The target was Immunity protein 42, from the Bacteroidota/Chlorobiota group: MGLENEVFIGDKNTFAIRYVPGFSYKDSGHYYAYCHLVLGGQIIGDEDESCFLSTWKGTLERLKDKFKHDFSSFSHPEFRNKNNEELFELIWKANQLEEDFKPEFSHLPILDNKVWAACHLSIDETTDAYQITMTNDNGAIKFLWSGWREPCPADKIDKLFSVTVDRDFIVATLEECLERIENEYLNYPKV

The starting design was a 65-residue minibinder: MSEILEALFEFLREQIRELEKELAESDGEDSEELFEKLEELRYKYGQVKPKLYYARKKEREEEQQ

In silico complex, binder last:
């Protein structure tokens, strides 16, 4: 499956990024490539759709910085003693902006109209069909995700999946991905 | 309820794709302005997605009763 130059940066069974280097033509320093999150053996999104690489670069850099410099953002006392379903539900229900939907969370700080903004993972259109959360699990990151629309496969819609991944492994994976993107940018022929 | 949010979500998605295409095809002359517009669209988009997700989950829960 996939294109001749396809690589998986990281570990496909836990946390990886699917990247097809050198595929898209660049014209302005902004270009398209194939870039997809891979969690627990699942490629997130439509692997046949190209992605705007500048968005990926920016998002991955911000995520890397959060893991390195603001890891406490993935923790909260309310997360304690929750099973996966309870934790996932807590985080997405708390992300409601309407007063009618958030009375029980009115005491929590809201950043950009999102409670626990760091705990949500959204990159671009590839993640649109999924709600993905990240929380601190004893120094590692627990990813929880559920697809709610196409292109999520029909037999996986509304099912909750989990994988816990070492923090340093995630950072190293993001750093490798960013380095590859930058090297492609520098070496990609211009017309 | 979710029909309105779905339409808004799809509209923003289409606007983002068009702006990305414009950025990719530009010669850099207007790139800073276009990129600022892209960031604004993505912020609005990020506000709509969790609302749509919540609306869909709420509707499904009500249908199961």
């Amino acid at each position: 499956m996939g294109l001749e130059n396809e690589v998986f940066i990281g570990d496909k069974n836990t946390f990886a990024i699917r990247y097809v280097p050198g595929f898209s033509y660049k014209d302005s320093g902004h270009y398209y490539a194939y870039c997809h999150l891979v969690l627990g053996g699942q490629i997130i999104g439509d692997e046949d759709e190209s992605c705007f690489l500048s968005t990926w670069k920016g998002t991955l850099e911000r995520l890397k910085d959060k893991f390195k410099h603001d890891f406490s953002s993935f923790s909260h006392p309310e997360f304690r003693n929750k099973n996966n379903e309870e934790l996932f539900e807590l985080i997405w229900k708390a992300n409601q902006l309407e007063e009618d939907f958030k009375p029980e969370f009115s005491h929590l700080p809201i950043l950009d109209n999102k409670v626990w903004a760091a705990c949500h993972l959204s990159i671009d259109e590839t993640t649109d069909a999924y709600q993905i959360t990240m929380t601190n699990d004893n120094g590692a990151i627990k990813f929880l995700w559920s697809g709610w629309r196409e292109p999520c496969p029909a037999d996986k819609i509304d099912k909750l999946f989990s994988v816990t991944v070492d923090r340093d492994f995630i950072v190293a994976t993001l750093e490798e991905c960013l380095e590859r993107i930058e090297n492609e940018y520098l070496n990609y022929p211009k017309v | 309820m979710s029909e309105i949010l779905e339409a808004l979500f799809e509209f923003l998605r289409e606007q983002i794709r068009e702006l990305e295409k414009e950025l990719a095809e530009s010669d850099g002359e207007d790139s800073e302005e276009l990129f600022e517009k892209l960031e604004e669209l993505r912020y609005k988009y990020g506000q709509v997605k969790p609302k749509l997700y919540y609306a869909r989950k709420k509707e499904r829960e009500e249908e199961q009763q």

The binder laid two helices across a site made of helices, strands and loops. Its first helix ran from the target's Arg149 and Asp128, past Glu125, to Phe52 and His30. Its second also met Asp128, then continued toward the target's Leu97, Trp92 and Trp148. All structures and binding outcomes described here were computed, and none was tested by experiment. Each mutant was built from, and compared with, the best design so far, termed the incumbent.

The first mutant, R13H, was predicted to weaken binding. In the binder's first helix, Arg13 had formed a salt bridge with the target's Asp128, despite lying near the like charge of Arg149. No reliable placement was found for the mutant. Histidine is shorter and mostly uncharged, so it probably could not maintain the bridge.

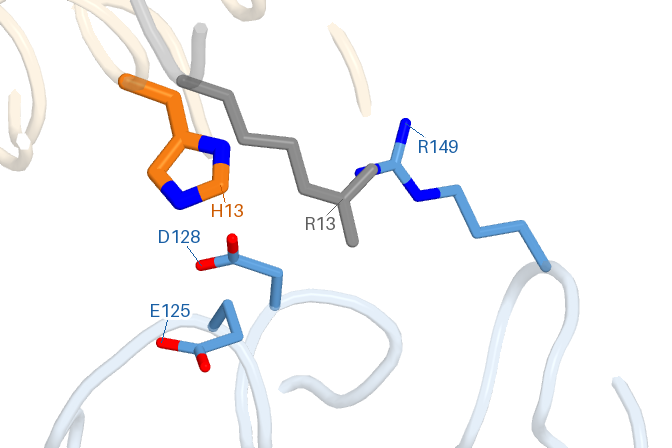
R13H is shown with the target's Glu125, Asp128 and Arg149, with the old side chain in gray, the new one in orange and target residues in blue. These views use one predicted model apiece and draw its polar contacts as dashes; the text counts only contacts that most of the models share.

With E20I, predicted affinity decreased. The binder's Glu20, further along the same helix, had rested against the target's Phe52, close to the negative charge of Glu125. Isoleucine removed that potential repulsion and offered a hydrophobic surface, yet the binding mode became uncertain. The position may have needed a polar group.

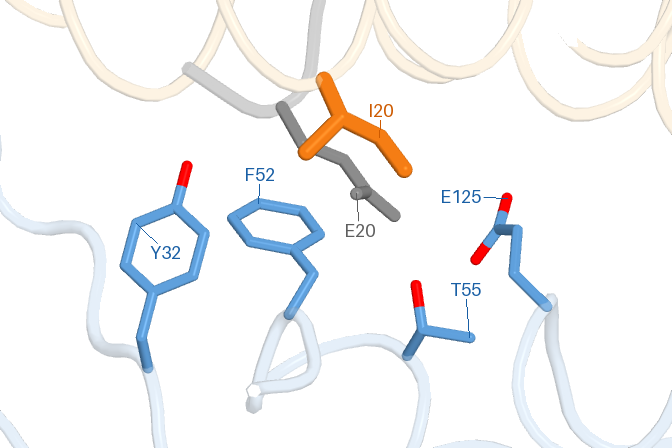
E20I is shown with the target's Tyr32, Phe52, Thr55 and Glu125.

F9K made the modelled interaction much weaker. The ring of the binder's Phe9, early in the first helix, had lain against the target's Asp128 and Arg149, and the mutant could not be positioned with any certainty. Lysine presumably lacked the ring's broad packing surface, and it would also have brought a positive charge close to Arg149.

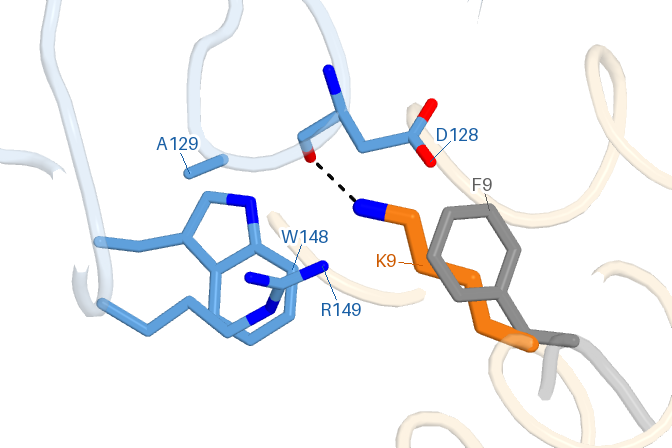
F9K is shown with the target's Asp128, Ala129, Trp148 and Arg149.

I16V left predicted affinity essentially unchanged. Both isoleucine and the smaller valine only grazed the target's Glu125 from the first helix, so the missing methyl group apparently mattered little. Other contacts came and went, including a new salt bridge from the binder's Glu39 to the target's Arg62, without net benefit. The starting design remained the incumbent.

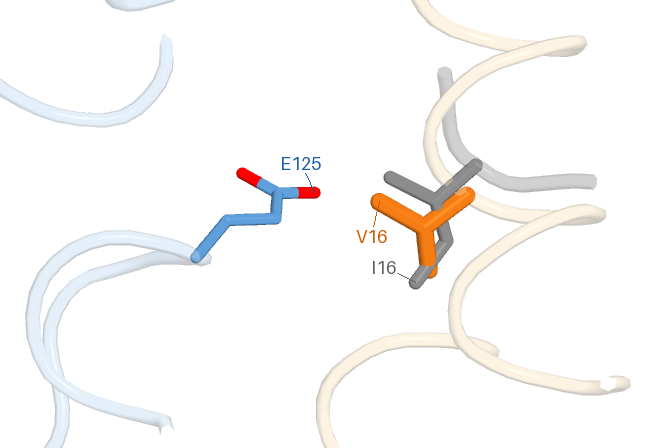
I16V is shown with the target's Glu125.

The double mutant E20Q/Y54F was expected to bind about as well as the incumbent. The binder's Gln20 still lay against the target's Phe52, without the charge clash with Glu125. In the second helix, Phe54 kept the tyrosine's contacts with the target's Trp92 and Gln96 but lost that with Lys93. Unless the two effects cancelled, neither the charge at position 20 nor the hydroxyl at 54 was essential.

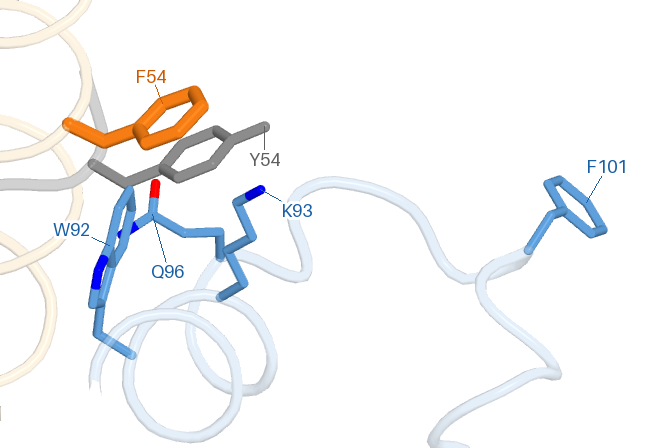
Y54F is shown with the target's Trp92, Lys93, Gln96 and Phe101.

R13Y was predicted to weaken binding. It gave up the salt bridge from the binder's Arg13 to the target's Asp128, and no convincing bound arrangement emerged. Tyrosine reaches further than histidine but carries no positive charge, so the two results together suggested a need for arginine's charge and flexibility.

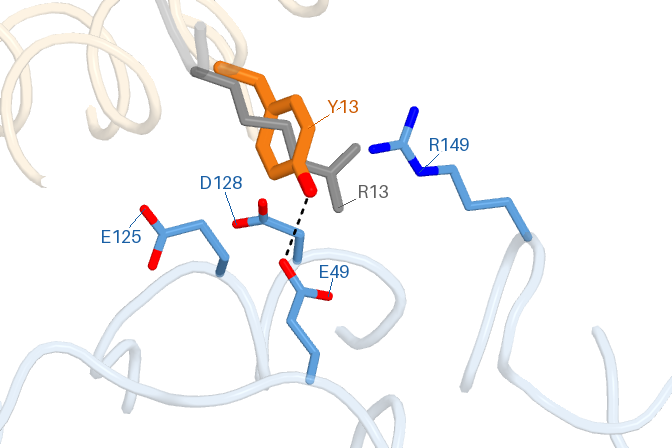
R13Y is shown with the target's Glu49, Glu125, Asp128 and Arg149.

For E20M/L52Q, the modelled interaction got weaker. The binder's Glu20 had contacted the target's Phe52, while its Leu52, in the second helix, had leaned on the target's Trp148. The mutant had no well-defined position on the target. Either the loss of polarity at 20 or its introduction beside the tryptophan could have been responsible.

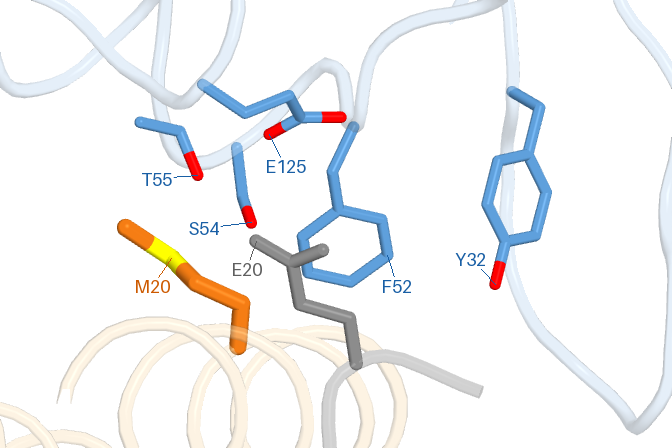
E20M, from the double mutant, is shown with the target's Tyr32, Phe52, Ser54, Thr55 and Glu125.

E20M alone also decreased predicted affinity. Again no dependable complex was obtained, so this mutation could account for the preceding result, leaving the effect of L52Q unknown. Both branched isoleucine and flexible methionine had now fared worse than glutamate beside the target's Phe52, which pointed to polarity more than shape.

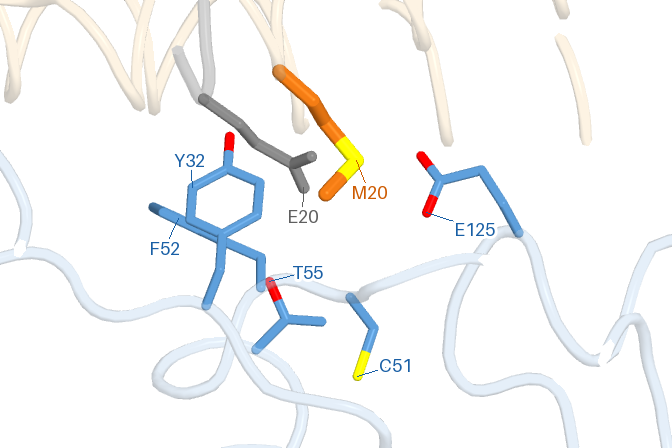
E20M is shown with the target's Tyr32, Cys51, Phe52, Thr55 and Glu125.

E25D was predicted to strengthen binding greatly. At the end of the binder's first helix, Glu25 had merely brushed the target's Asp27 and Ser28, whereas the shorter Asp25 sat against His30 and hydrogen-bonded to it. The binder also shifted: its Phe9 reached the target's Trp148, its Arg13 met Asp124 and its Arg17 met Phe52. Its Glu20 no longer lay near the charge of Glu125, although Lys21 lost a backbone hydrogen bond to the target's Tyr32. The gain probably reflected this reseating as well as the new bond. This mutant became the incumbent.

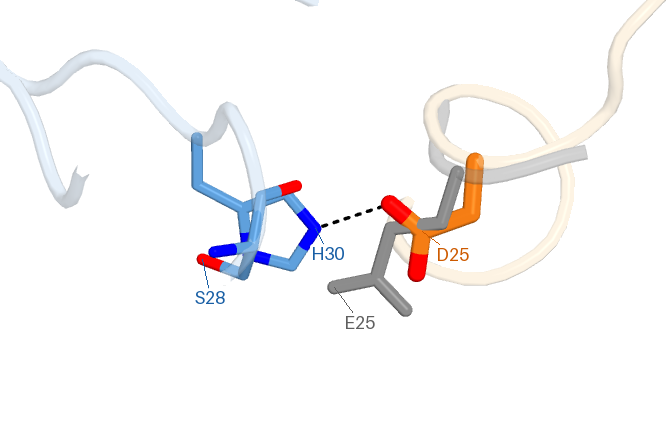
E25D is shown with the target's Ser28 and His30, with the old binder laid onto the new pose.

The Y45F mutant was expected to be a weaker binder. In the second helix, Tyr45 had both touched and hydrogen-bonded to the target's Asp128, and phenylalanine kept only the packing. The binder moved, losing the contacts of its Arg13 with Asp124 and its Arg17 with Phe52, while Arg13 returned to the vicinity of the target's Arg149. The hydroxyl therefore seemed to help hold the whole arrangement in place.

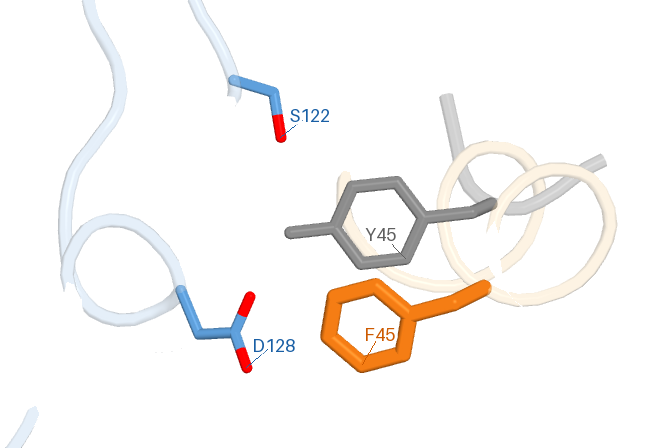
Y45F is shown with the target's Ser122 and Asp128.

Y43K had no appreciable effect on predicted affinity. Tyr43, in the binder's second helix, had rested on the target's loop residue Asn113, whereas lysine found no lasting partner. That contact was either dispensable or offset by gains elsewhere, including a hydrogen bond from the binder's Tyr53 to the target's Ser146. The mutation was not kept.

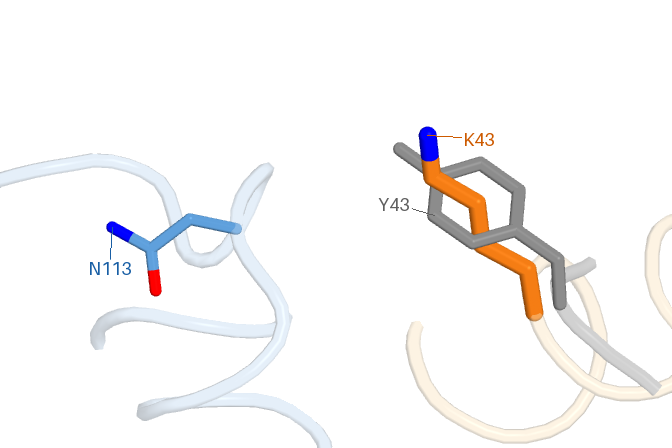
Y43K is shown with the target's Asn113.

With Q47Y, the modelled interaction stayed about as strong. One turn further along the second helix, Gln47 had scarcely reached the target's Asn95. The larger tyrosine lay across Gln96 and Leu97 and hydrogen-bonded to Asp100. These additions did not explain the neutral outcome, and the incumbent retained its glutamine.

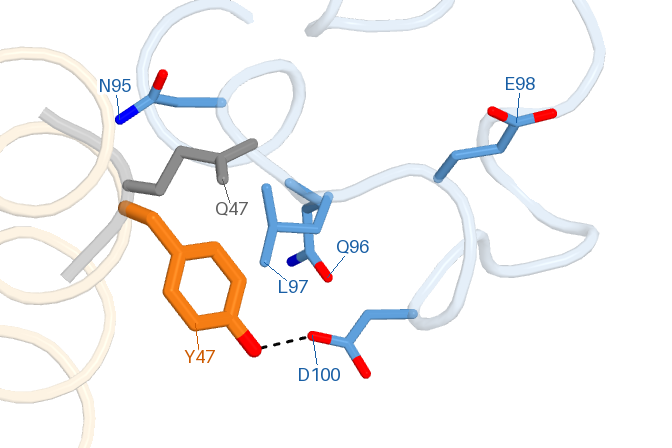
Q47Y is shown with the target's Asn95, Gln96, Leu97, Glu98 and Asp100.

Predicted affinity decreased with K21M/L52I. Near the end of the binder's first helix, Met21 covered the target's His30 and Phe52 as lysine had, and in the second helix Ile52 still touched Trp148. The binder's Tyr54 and Arg60 lost their packing with the target's Trp92 and Ile157, respectively, although other contacts formed. Isoleucine's branching near the backbone may have altered the fit, but neither mutation was tested alone.

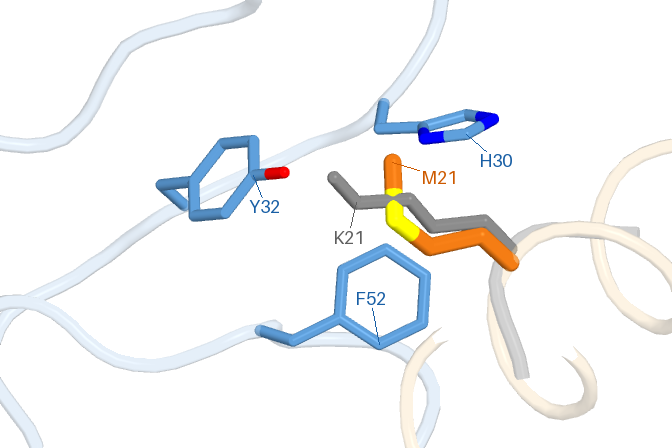
K21M is shown with the target's His30, Tyr32 and Phe52.

L52V was predicted to weaken binding severely. Valine still reached the target's Trp148, but the binder shifted and its distant first helix lost contacts: Arg13 left the target's Asp124, and Arg17 and Lys21 left Phe52. Leucine, which is longer than valine and better suited to a helix, may have set the spacing against the tryptophan. Every mutant lacking it had fared worse, although only this one isolated the position.

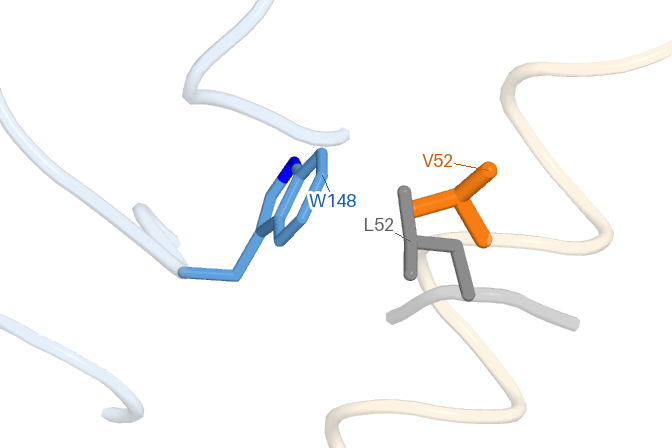
L52V is shown with the target's Trp148.

E20D made little difference to the modelled interaction. In the incumbent, the binder's Glu20 lay against the target's Phe52 and Thr55 and hydrogen-bonded to the threonine, and aspartate did the same. Length thus seemed less important here than a group able to hydrogen-bond, consistent with the earlier glutamine, isoleucine and methionine mutants. Glutamate was retained.

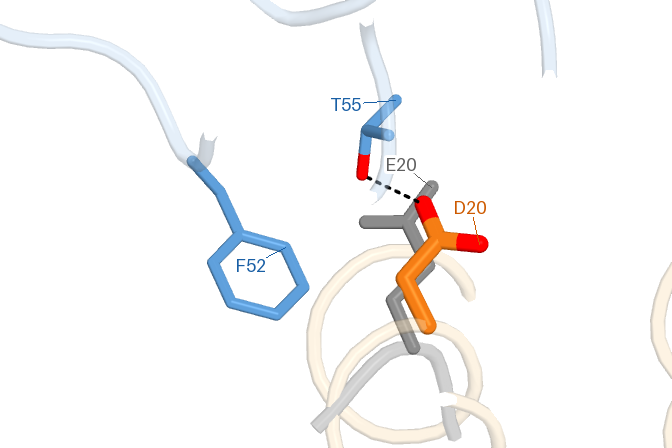
E20D is shown with the target's Phe52 and Thr55.

K21V/P50N was predicted to strengthen binding. The binder's Val21 preserved the lysine's packing against the target's His30 and Phe52. In the second helix, Pro50 had simply rested on the target's Trp92. Asn50 kept that contact and added hydrogen bonds to the backbone of Trp92 and Asn95 and to Gln131. The binder's Lys49 also gained contact with the target's Trp148. The new bonds and the removal of a helix-straining proline offered a plausible explanation, but the contribution of each mutation was not separated. Both were carried into the new incumbent.

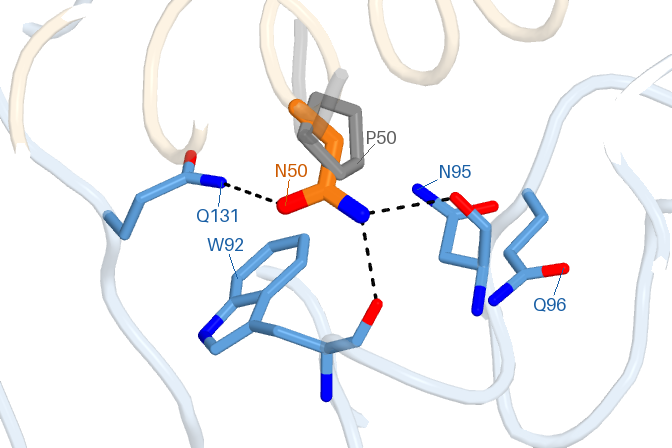
P50N is shown with the target's Trp92, Asn95, Gln96 and Gln131.

Y43F left predicted binding much the same. The binder's Tyr43 had by now formed hydrogen bonds to the target's Asn95 and the backbone of Asn113. Phenylalanine lost these but kept the packing against Asn113, Lys114 and Ala117. As with lysine, the position appeared tolerant, and the incumbent stood.

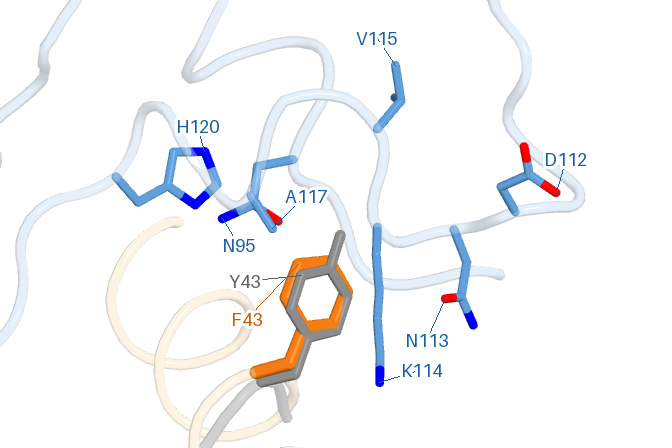
Y43F is shown with the target's Asn95, Asp112, Asn113, Lys114, Val115, Ala117 and His120.

The best design overall carried K21V/E25D/P50N and was expected to be a far stronger binder than the starting design, with a confidently modelled interface: MSEILEALFEFLREQIRELEVELADSDGEDSEELFEKLEELRYKYGQVKNKLYYARKKEREEEQQ

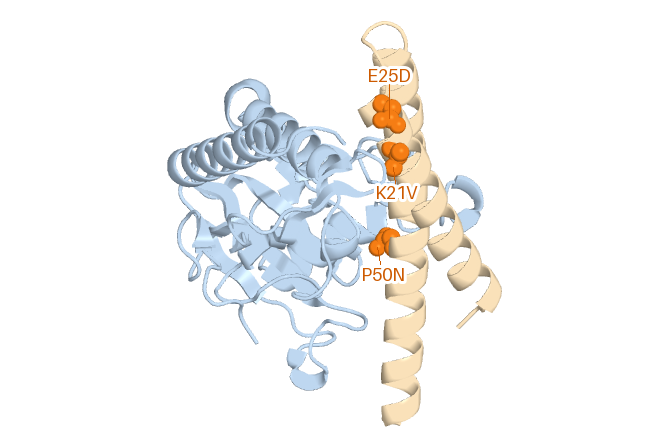
The whole final complex is shown with the target in pale blue, the binder in pale orange and the side chains that differ from the start as orange spheres.

Taken together, the predictions favored a binder that surrounded the target's Asp128 with an aromatic ring at position 9, an arginine salt bridge from 13 and a tyrosine hydroxyl from 45. They favored leucine at binder position 52 against the target's Trp148, a polar side chain at 20 beside Phe52 and Thr55, and a short aspartate at 25 to engage His30. Valine at 21, over the target's His30 and Phe52, and asparagine at 50, bonding to the backbone around Trp92, were favored as a pair. Binder positions 16, 43 and 47 accepted the substitutions tried without predicted gain. The changes to avoid, on the same computed evidence, were lysine at 9, histidine or tyrosine at 13, hydrophobic residues at 20, loss of the hydroxyl at 45 and shortening leucine to valine at 52.